The surface our binder covers is a patch of loops, strands and a little helix on a C40 family peptidase from Bacteroidota. It is rich in acidic side chains, with aromatic rings, a pair of glutamines and an arginine among them. The structures and binding changes we will discuss are all computed, not measured.

Here is the target: MPSVICPLSIVPVRKEPSDRSEMVTQWLFGETAEVLERDGAWSRLCFDHDGYEGWVDNKQITRCLTPNVEPDRRVIDQTSLVDLGDRQVLLPYGAVLPFLQDGTILWDGRRVPVNAVTNVLGRNDRAGLIETYIHPFLGAPYLWGGRTPAGVDCSGFTQAIFMLMGIYLRRDAYQQAEEGDPVEFAELAITGDLAFFDNAEGRITHVGIVLRRDHEQPAEIVHASGHVRIDTLDQQGIFNNQEQRYTHTLRLLRRVA

And here is the starting minibinder: MTREEELLQQIYDLYARFRGEEEAARFVGRQRARGLSAEELEAVLKQNHRSFGEYEERQRARR

The binder has 63 residues, so any higher residue number belongs to the target. Its first helix faces the target's Phe185 and Glu187, its second runs past Asp234 and Tyr246, and its third stretches from Gln236 past Asp198 and Arg251 to Glu184. Each round modifies the running best, initially this design, and is judged against it.

We begin with Arg19→Asn, Arg30→Trp and Arg50→Glu. Think of them as a large downgrade to predicted binding. The binder's Arg19 pairs with the target's Glu187, Arg30 rests on Pro218, and Arg50 pairs with Asp198. The variant cannot be placed reliably, so its contacts are unknown, but stripping positive charge from a face that meets acids is a plausible cause. We keep the starting design.

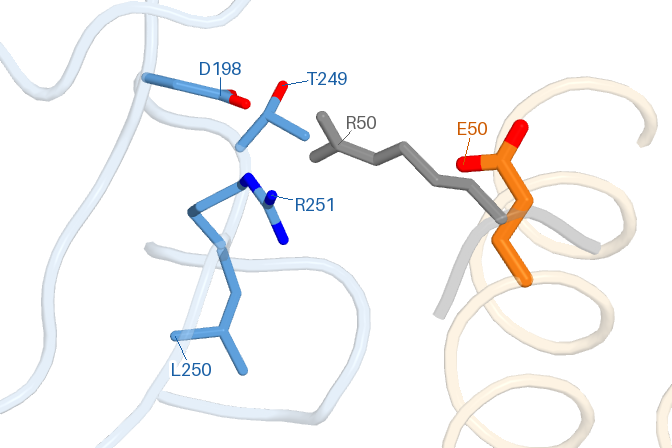
Arg50→Glu is shown with the old side chain gray, the new one orange, and the target's Asp198, Thr249, Leu250 and Arg251 blue. These views use one predicted model apiece and draw its polar contacts as dashes; the discussion ignores those that don't recur across predictions.

In the Val44→Ile, Ser51→Gln and Tyr55→Trp variant, the binder's modelled hold on the target is stronger. Ser51 hardly reaches the target's Gln235, whereas the longer glutamine lies against it and hydrogen-bonds to its side chain, its backbone and the backbone of Leu250, a partner that Arg50 gives up. Ile44 still sits on Gln236, and Trp55 on Glu184 and Phe185. The new bonds offer an explanation, though no substitution is tested alone. This becomes the running best.

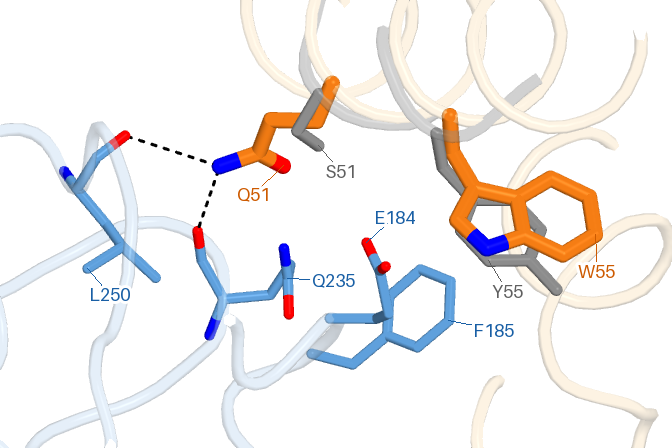
Tyr55→Trp and Ser51→Gln appear with the target's Glu184, Phe185, Gln235 and Leu250.

Now take note of Tyr15→Ala, Arg50→Phe and Glu54→Ser, which greatly weaken predicted affinity. Tyr15 hydrogen-bonds to the target's Glu187, while Arg50 and Glu54 form salt bridges with Asp198 and Arg251. The replacements lack the reach or charge for those jobs, which may be why no dependable complex emerges.

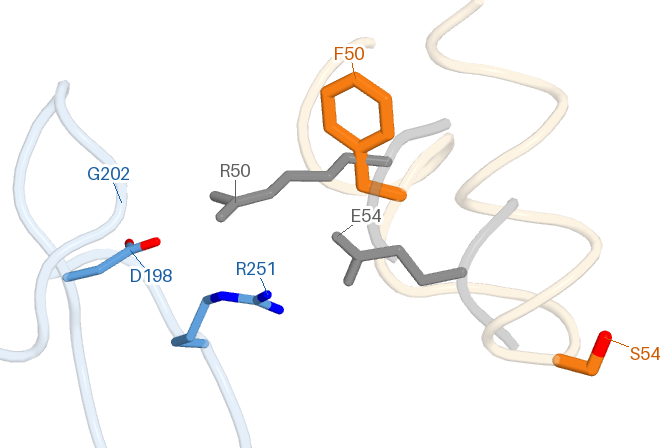
Arg50→Phe and Glu54→Ser are laid onto the earlier pose, near the target's Asp198, Gly202 and Arg251.

If Gln47→Asn and Trp55→Tyr are applied to the binder, binding is expected to go up sharply. Gln47 lies against the target's Gln236 and Thr249 and bonds to the Leu250 backbone. Asparagine, one carbon shorter, keeps that backbone bond and trades the packing for a hydrogen bond to Gln236. The restored Tyr55 covers the same residues as tryptophan, and elsewhere the binder's Phe27 settles on Gln235 and Leu36 on Tyr246. The shorter amide may allow a closer fit, but the two substitutions share the credit. Both are carried forward into the new running best.

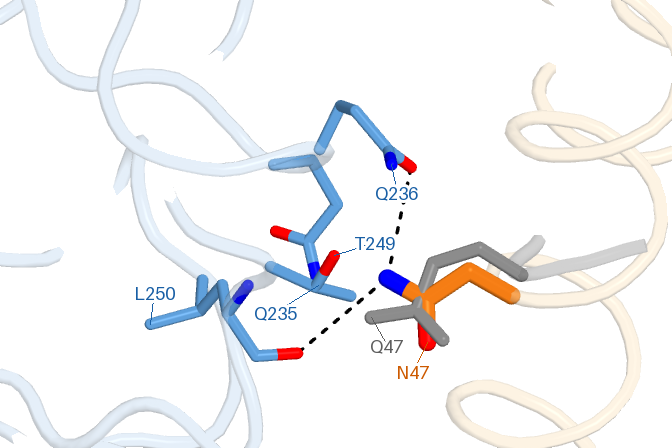
Gln47→Asn sits among the target's Gln235, Gln236, Thr249 and Leu250.

Binding is next evaluated for Arg19→Tyr and Arg58→Lys, which hurt it badly in the prediction. Tyrosine keeps contact with the target's Phe185 and bonds to Gln235, but cannot replace arginine's salt bridge to Glu187. Lys58, although still positive, loses the bridge to Glu184, and the binder's Tyr15 lets go of Glu187. The new contacts apparently do not repay those losses, and the running best stands.

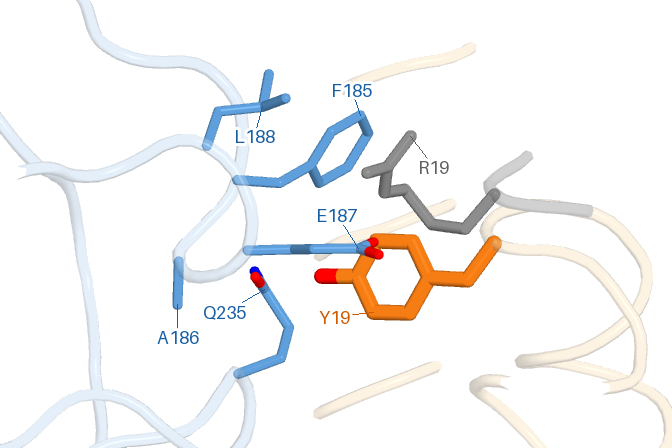
Arg19→Tyr is seen with the target's Phe185, Glu187, Leu188 and Gln235.

Following Arg30→Glu, Ile44→Leu and Arg50→His, computed binding is greatly reduced. In the running best, Arg30 pairs with the target's Asp234, Ile44 touches Gln236, and Arg50 pairs with Asp198. We have no trustworthy structure of the variant, but glutamate would face a like charge, and histidine is short and mostly neutral.

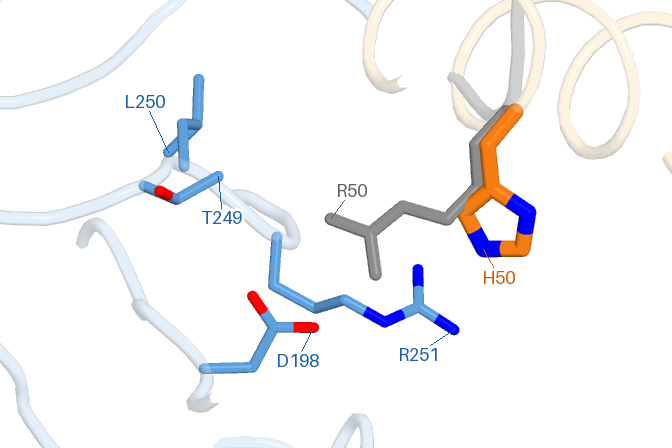
Arg50→His is laid onto the earlier pose, beside the target's Asp198, Leu250 and Arg251.

The next round brings Arg19→Ile, Arg30→Ile and Asn47→Ala. Think of this set as a major step down in predicted binding. The isoleucines preserve packing, against the target's Phe185 and Pro218 respectively, but the bridges to Glu187 and Asp234 disappear. Alanine also forfeits the hydrogen bonds to Gln236 and Leu250. Nonpolar contact seems a poor substitute for polar pairing here.

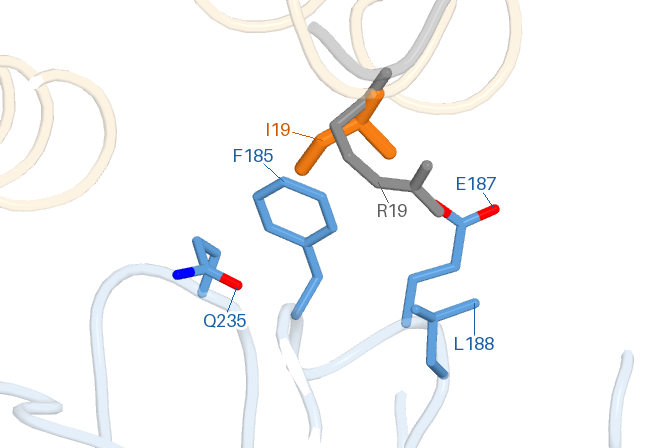
Arg19→Ile faces the target's Phe185, Glu187, Leu188 and Gln235.

In the Arg19→Pro, Arg30→Ala and Asn47→Gln variant, the modelled hold is much weaker. Pro19 touches the target's Glu187 without pairing with its charge, and Ala30 makes no lasting contact. Gln47 keeps the Leu250 backbone bond but merely rests against Gln236 and Thr249. Proline may also disturb the first helix, since it has no backbone amide hydrogen to donate.

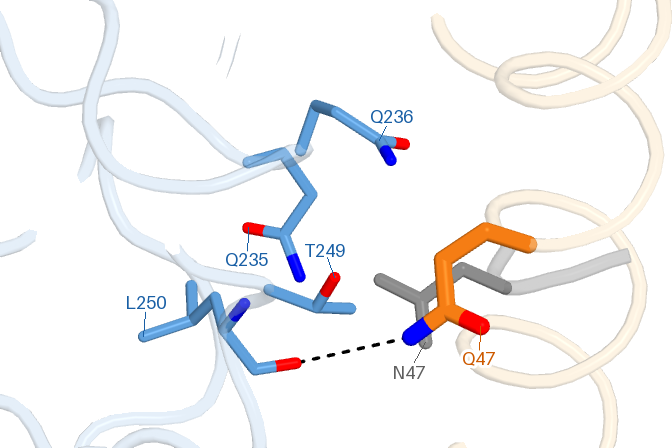
Asn47→Gln is drawn with the target's Gln235, Gln236, Thr249 and Leu250.

A note on Ile44→Leu and Arg50→Lys: together they weaken predicted affinity a great deal. Leucine still meets the target's Gln236 and lysine still bridges to Asp198, so the direct contacts do not explain it. Elsewhere, Arg30 loses Asp234, Leu36 leaves Tyr246, and Asn47 loses its Leu250 bond. Even conservative substitutions may shift how the helices sit.

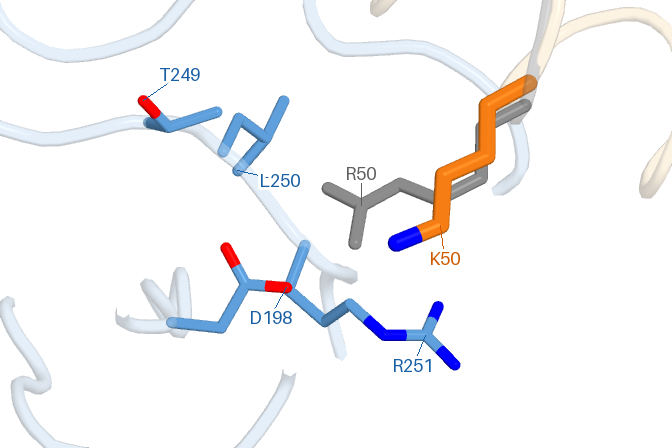
Arg50→Lys lies near the target's Asp198, Thr249, Leu250 and Arg251.

If we apply Arg19→Gln and Gln51→Ser, binding is predicted to fall steeply. Gln19 only grazes the target's Phe185 and Glu187, where arginine supplies both packing and a salt bridge. Ser51 gives up the hydrogen bonds to Gln235 and Leu250, and Tyr15 again parts from Glu187. Both replacements look too short for their partners.

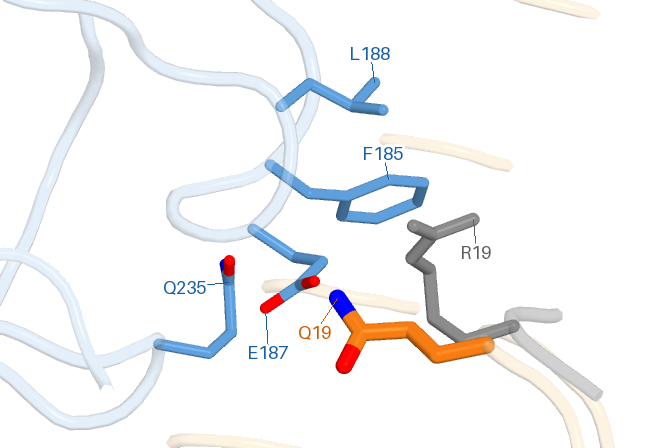
Arg19→Gln appears beside the target's Phe185, Glu187, Leu188 and Gln235.

We then evaluate Ile44→Val and Gln51→Ser, which hurt computed binding. Both restore starting residues. Valine still touches the target's Gln236, but serine loses the bonds to Gln235 and Leu250. Arg50 recovers its bond to the Leu250 backbone, while Asn47 loses its bond to Gln236. The drop is milder than in the previous round, which also has Ser51, suggesting that losing Arg19 adds to the cost there.

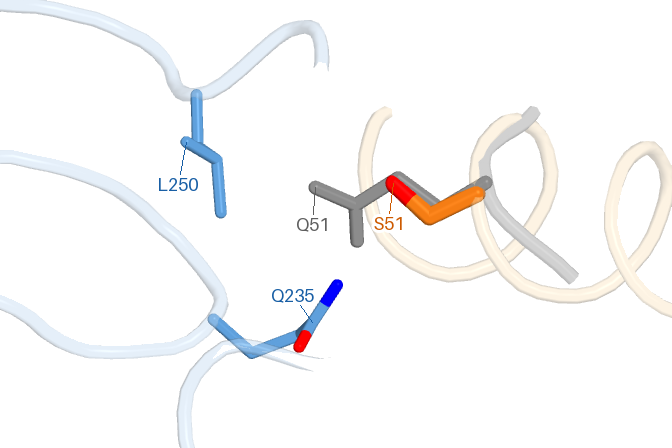
Gln51→Ser is shown with the target's Gln235 and Leu250.

After Glu23→Arg, Gln31→Leu and Ala43→Pro, modelled binding is reduced. Arg23 turns a like-charge encounter with the target's Glu187 into a salt bridge. Leu31, however, lies on Tyr246 without glutamine's hydrogen bond, and Pro43, though scarcely in contact, may strain the third helix. The links from Arg30 to Asp234 and Asn47 to Leu250 also go, so any benefit of the new bridge seems outweighed.

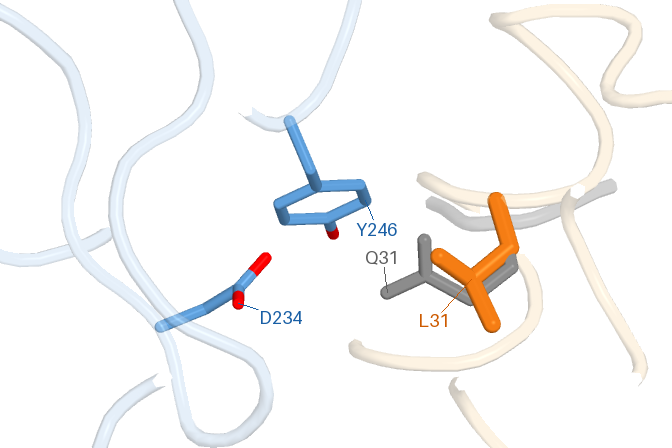
Gln31→Leu sits by the target's Asp234 and Tyr246.

Consider Glu23→Asn, Phe27→Met and Glu54→Asp, and think of them as a severe downgrade to expected binding. Asn23 hydrogen-bonds to the target's Glu187, and Asp54 retains the bridge to Arg251. But Met27 finds no stable contact where the ring lies across Asp234 and Gln235, and the nearby Arg30 and Gln31 lose Asp234 and Tyr246. One reading is that the rigid ring helps seat the second helix.

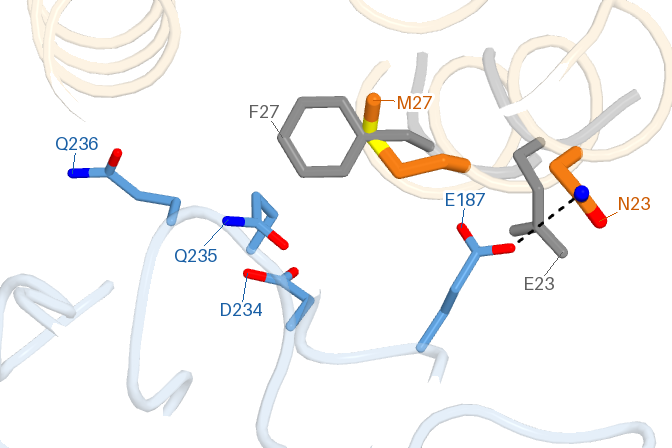
Glu23→Asn and Phe27→Met are drawn with the target's Glu187, Asp234, Gln235 and Gln236.

In the Glu23→Ala and Glu54→Arg variant, the predicted hold on the target is weaker. Alanine removes an acid from beside the target's Glu187, along with most of the contact there. Arg54 puts a positive charge against Arg251, where glutamate makes a salt bridge. That reversal is a likely cost, as is the loss of Asn47's bond to Leu250.

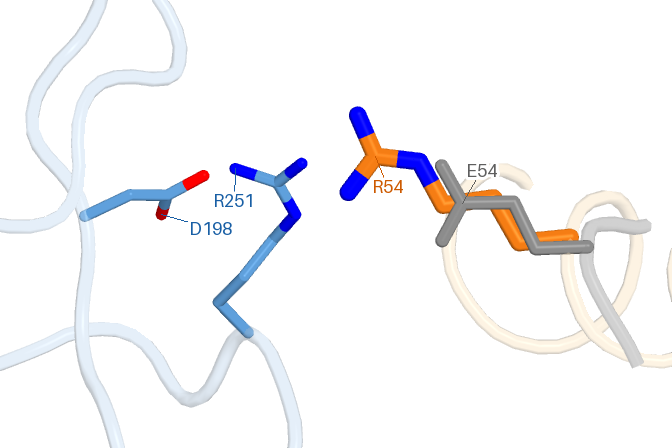
Glu54→Arg is seen with the target's Asp198 and Arg251.

Note next Glu54→Met and Tyr55→Glu, which sharply lower computed affinity. The variant's position on the target is uncertain, so we reason from the old contacts. Methionine cannot pair with the charge of the target's Arg251, and Glu55 would replace a ring resting on Glu184 and Phe185 with an acid beside an acid.

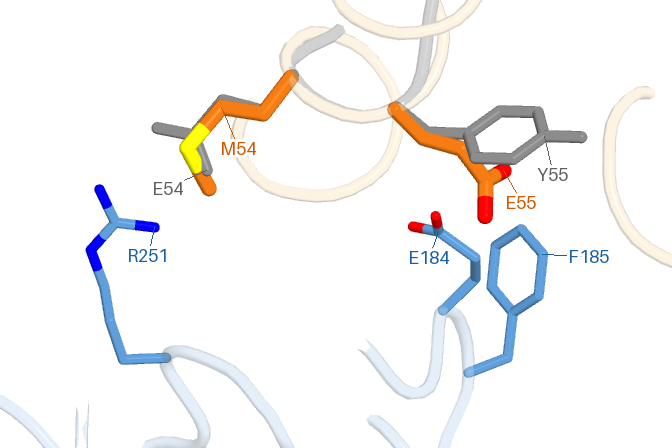
Glu54→Met and Tyr55→Glu are laid onto the earlier pose, by the target's Glu184, Phe185 and Arg251.

If the binder takes Gln31→Phe, Ile44→Gln and Tyr55→Gly, binding is expected to go far down. Again, no bound arrangement can be trusted. Phenylalanine cannot make Gln31's hydrogen bond to the target's Tyr246, and Gln44 puts a polar group where isoleucine meets Gln236. Glycine removes the ring covering Glu184 and Phe185 and may loosen the helix.

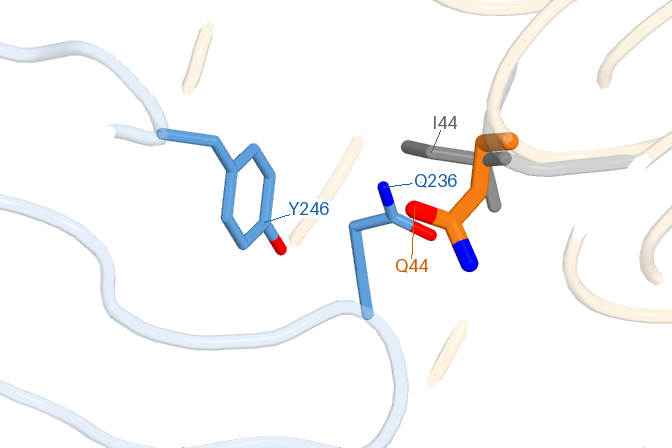
Ile44→Gln is laid onto the earlier pose, near the target's Gln236 and Tyr246.

Evaluating Glu23→Leu and Ile44→Gln, we find that they hurt predicted binding severely. Leu23 largely withdraws from the target's Glu187, while Gln44 touches Gln236 as isoleucine does. These local changes explain little, but Asn47 loses its bond to Gln236, Arg30 its bridge to Asp234, and Tyr15 its packing on Glu187. The damage appears to be spread across the interface.

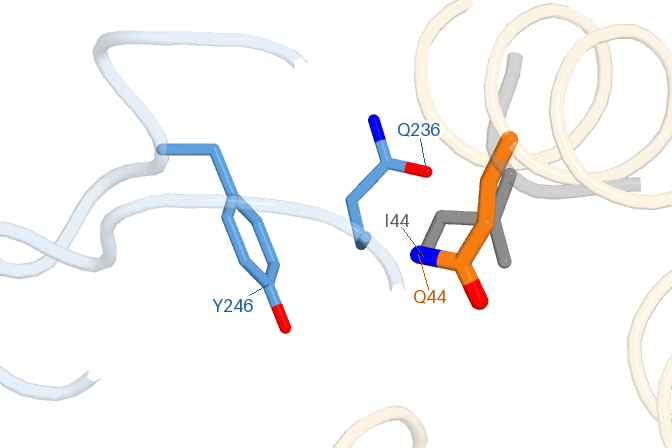
Ile44→Gln appears with the target's Gln236 and Tyr246.

Following Arg26→Ile, Arg30→Lys and Arg50→Ile, modelled binding is heavily reduced. In the running best, Arg26 only brushes the target's Glu216, but Arg30 and Arg50 bridge to Asp234 and Asp198. The variant has no convincing placement, perhaps because isoleucine offers Asp198 no charge and lysine lacks arginine's broad, hydrogen-bonding tip.

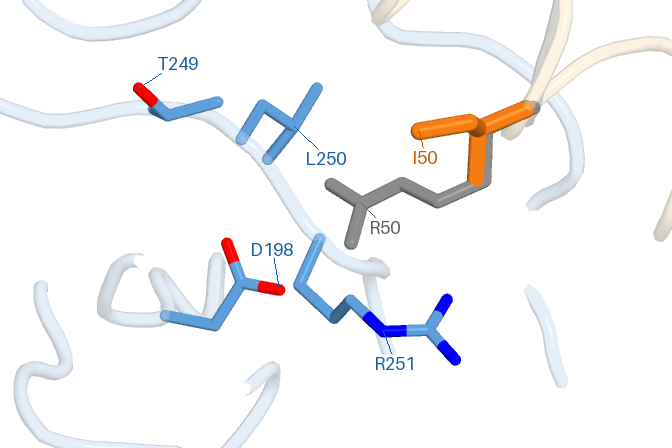
Arg50→Ile is laid onto the earlier pose, beside the target's Asp198, Leu250 and Arg251.

The best design overall is therefore the one from the fourth round. It carries Val44→Ile, Gln47→Asn and Ser51→Gln, has a confidently modelled interface, and is predicted to bind far better than the start.

Here is its sequence: MTREEELLQQIYDLYARFRGEEEAARFVGRQRARGLSAEELEAILKNNHRQFGEYEERQRARR

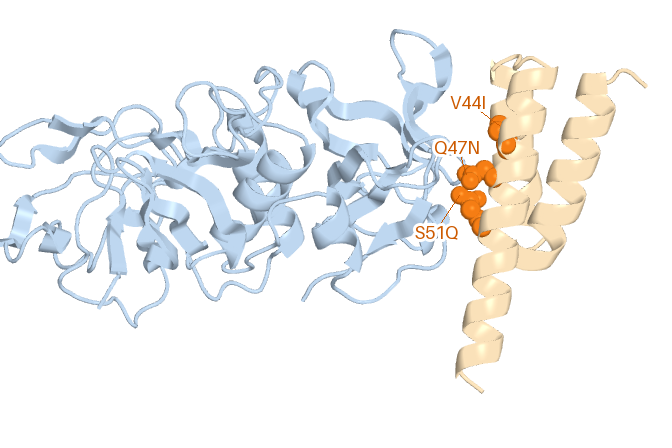
The whole final complex shows the target in pale blue and the binder in pale orange, with side chains that differ from the start as orange spheres.

So what does this target want? The predictions favor amides of suitable length on the binder's third helix: Asn47 and Gln51, bonding to the target's Gln236, Gln235 and Leu250 backbone, with Ile44 packed alongside. Around them they favor matched charges, with the binder's Arg19 at Glu187, Arg30 and Arg34 at Asp234, Arg50 at Asp198, Arg58 at Glu184, and Glu54 at Arg251. The binder's rings supply much of the packing: Tyr15 at Glu187, Phe27 over Asp234 and Gln235, and Phe52 and Tyr55 on Phe185. Gln31 adds a hydrogen bond to the target's Tyr246.

The predictions disfavor replacing the bridging arginines, even with lysine, reversing a paired charge, removing those rings, or putting proline or glycine into the helices. Because the substitutions come in groups, and Arg34 and Phe52 are never varied, each preference remains an inference. Together they point to side chains whose length, as well as charge, suits their partners on the target.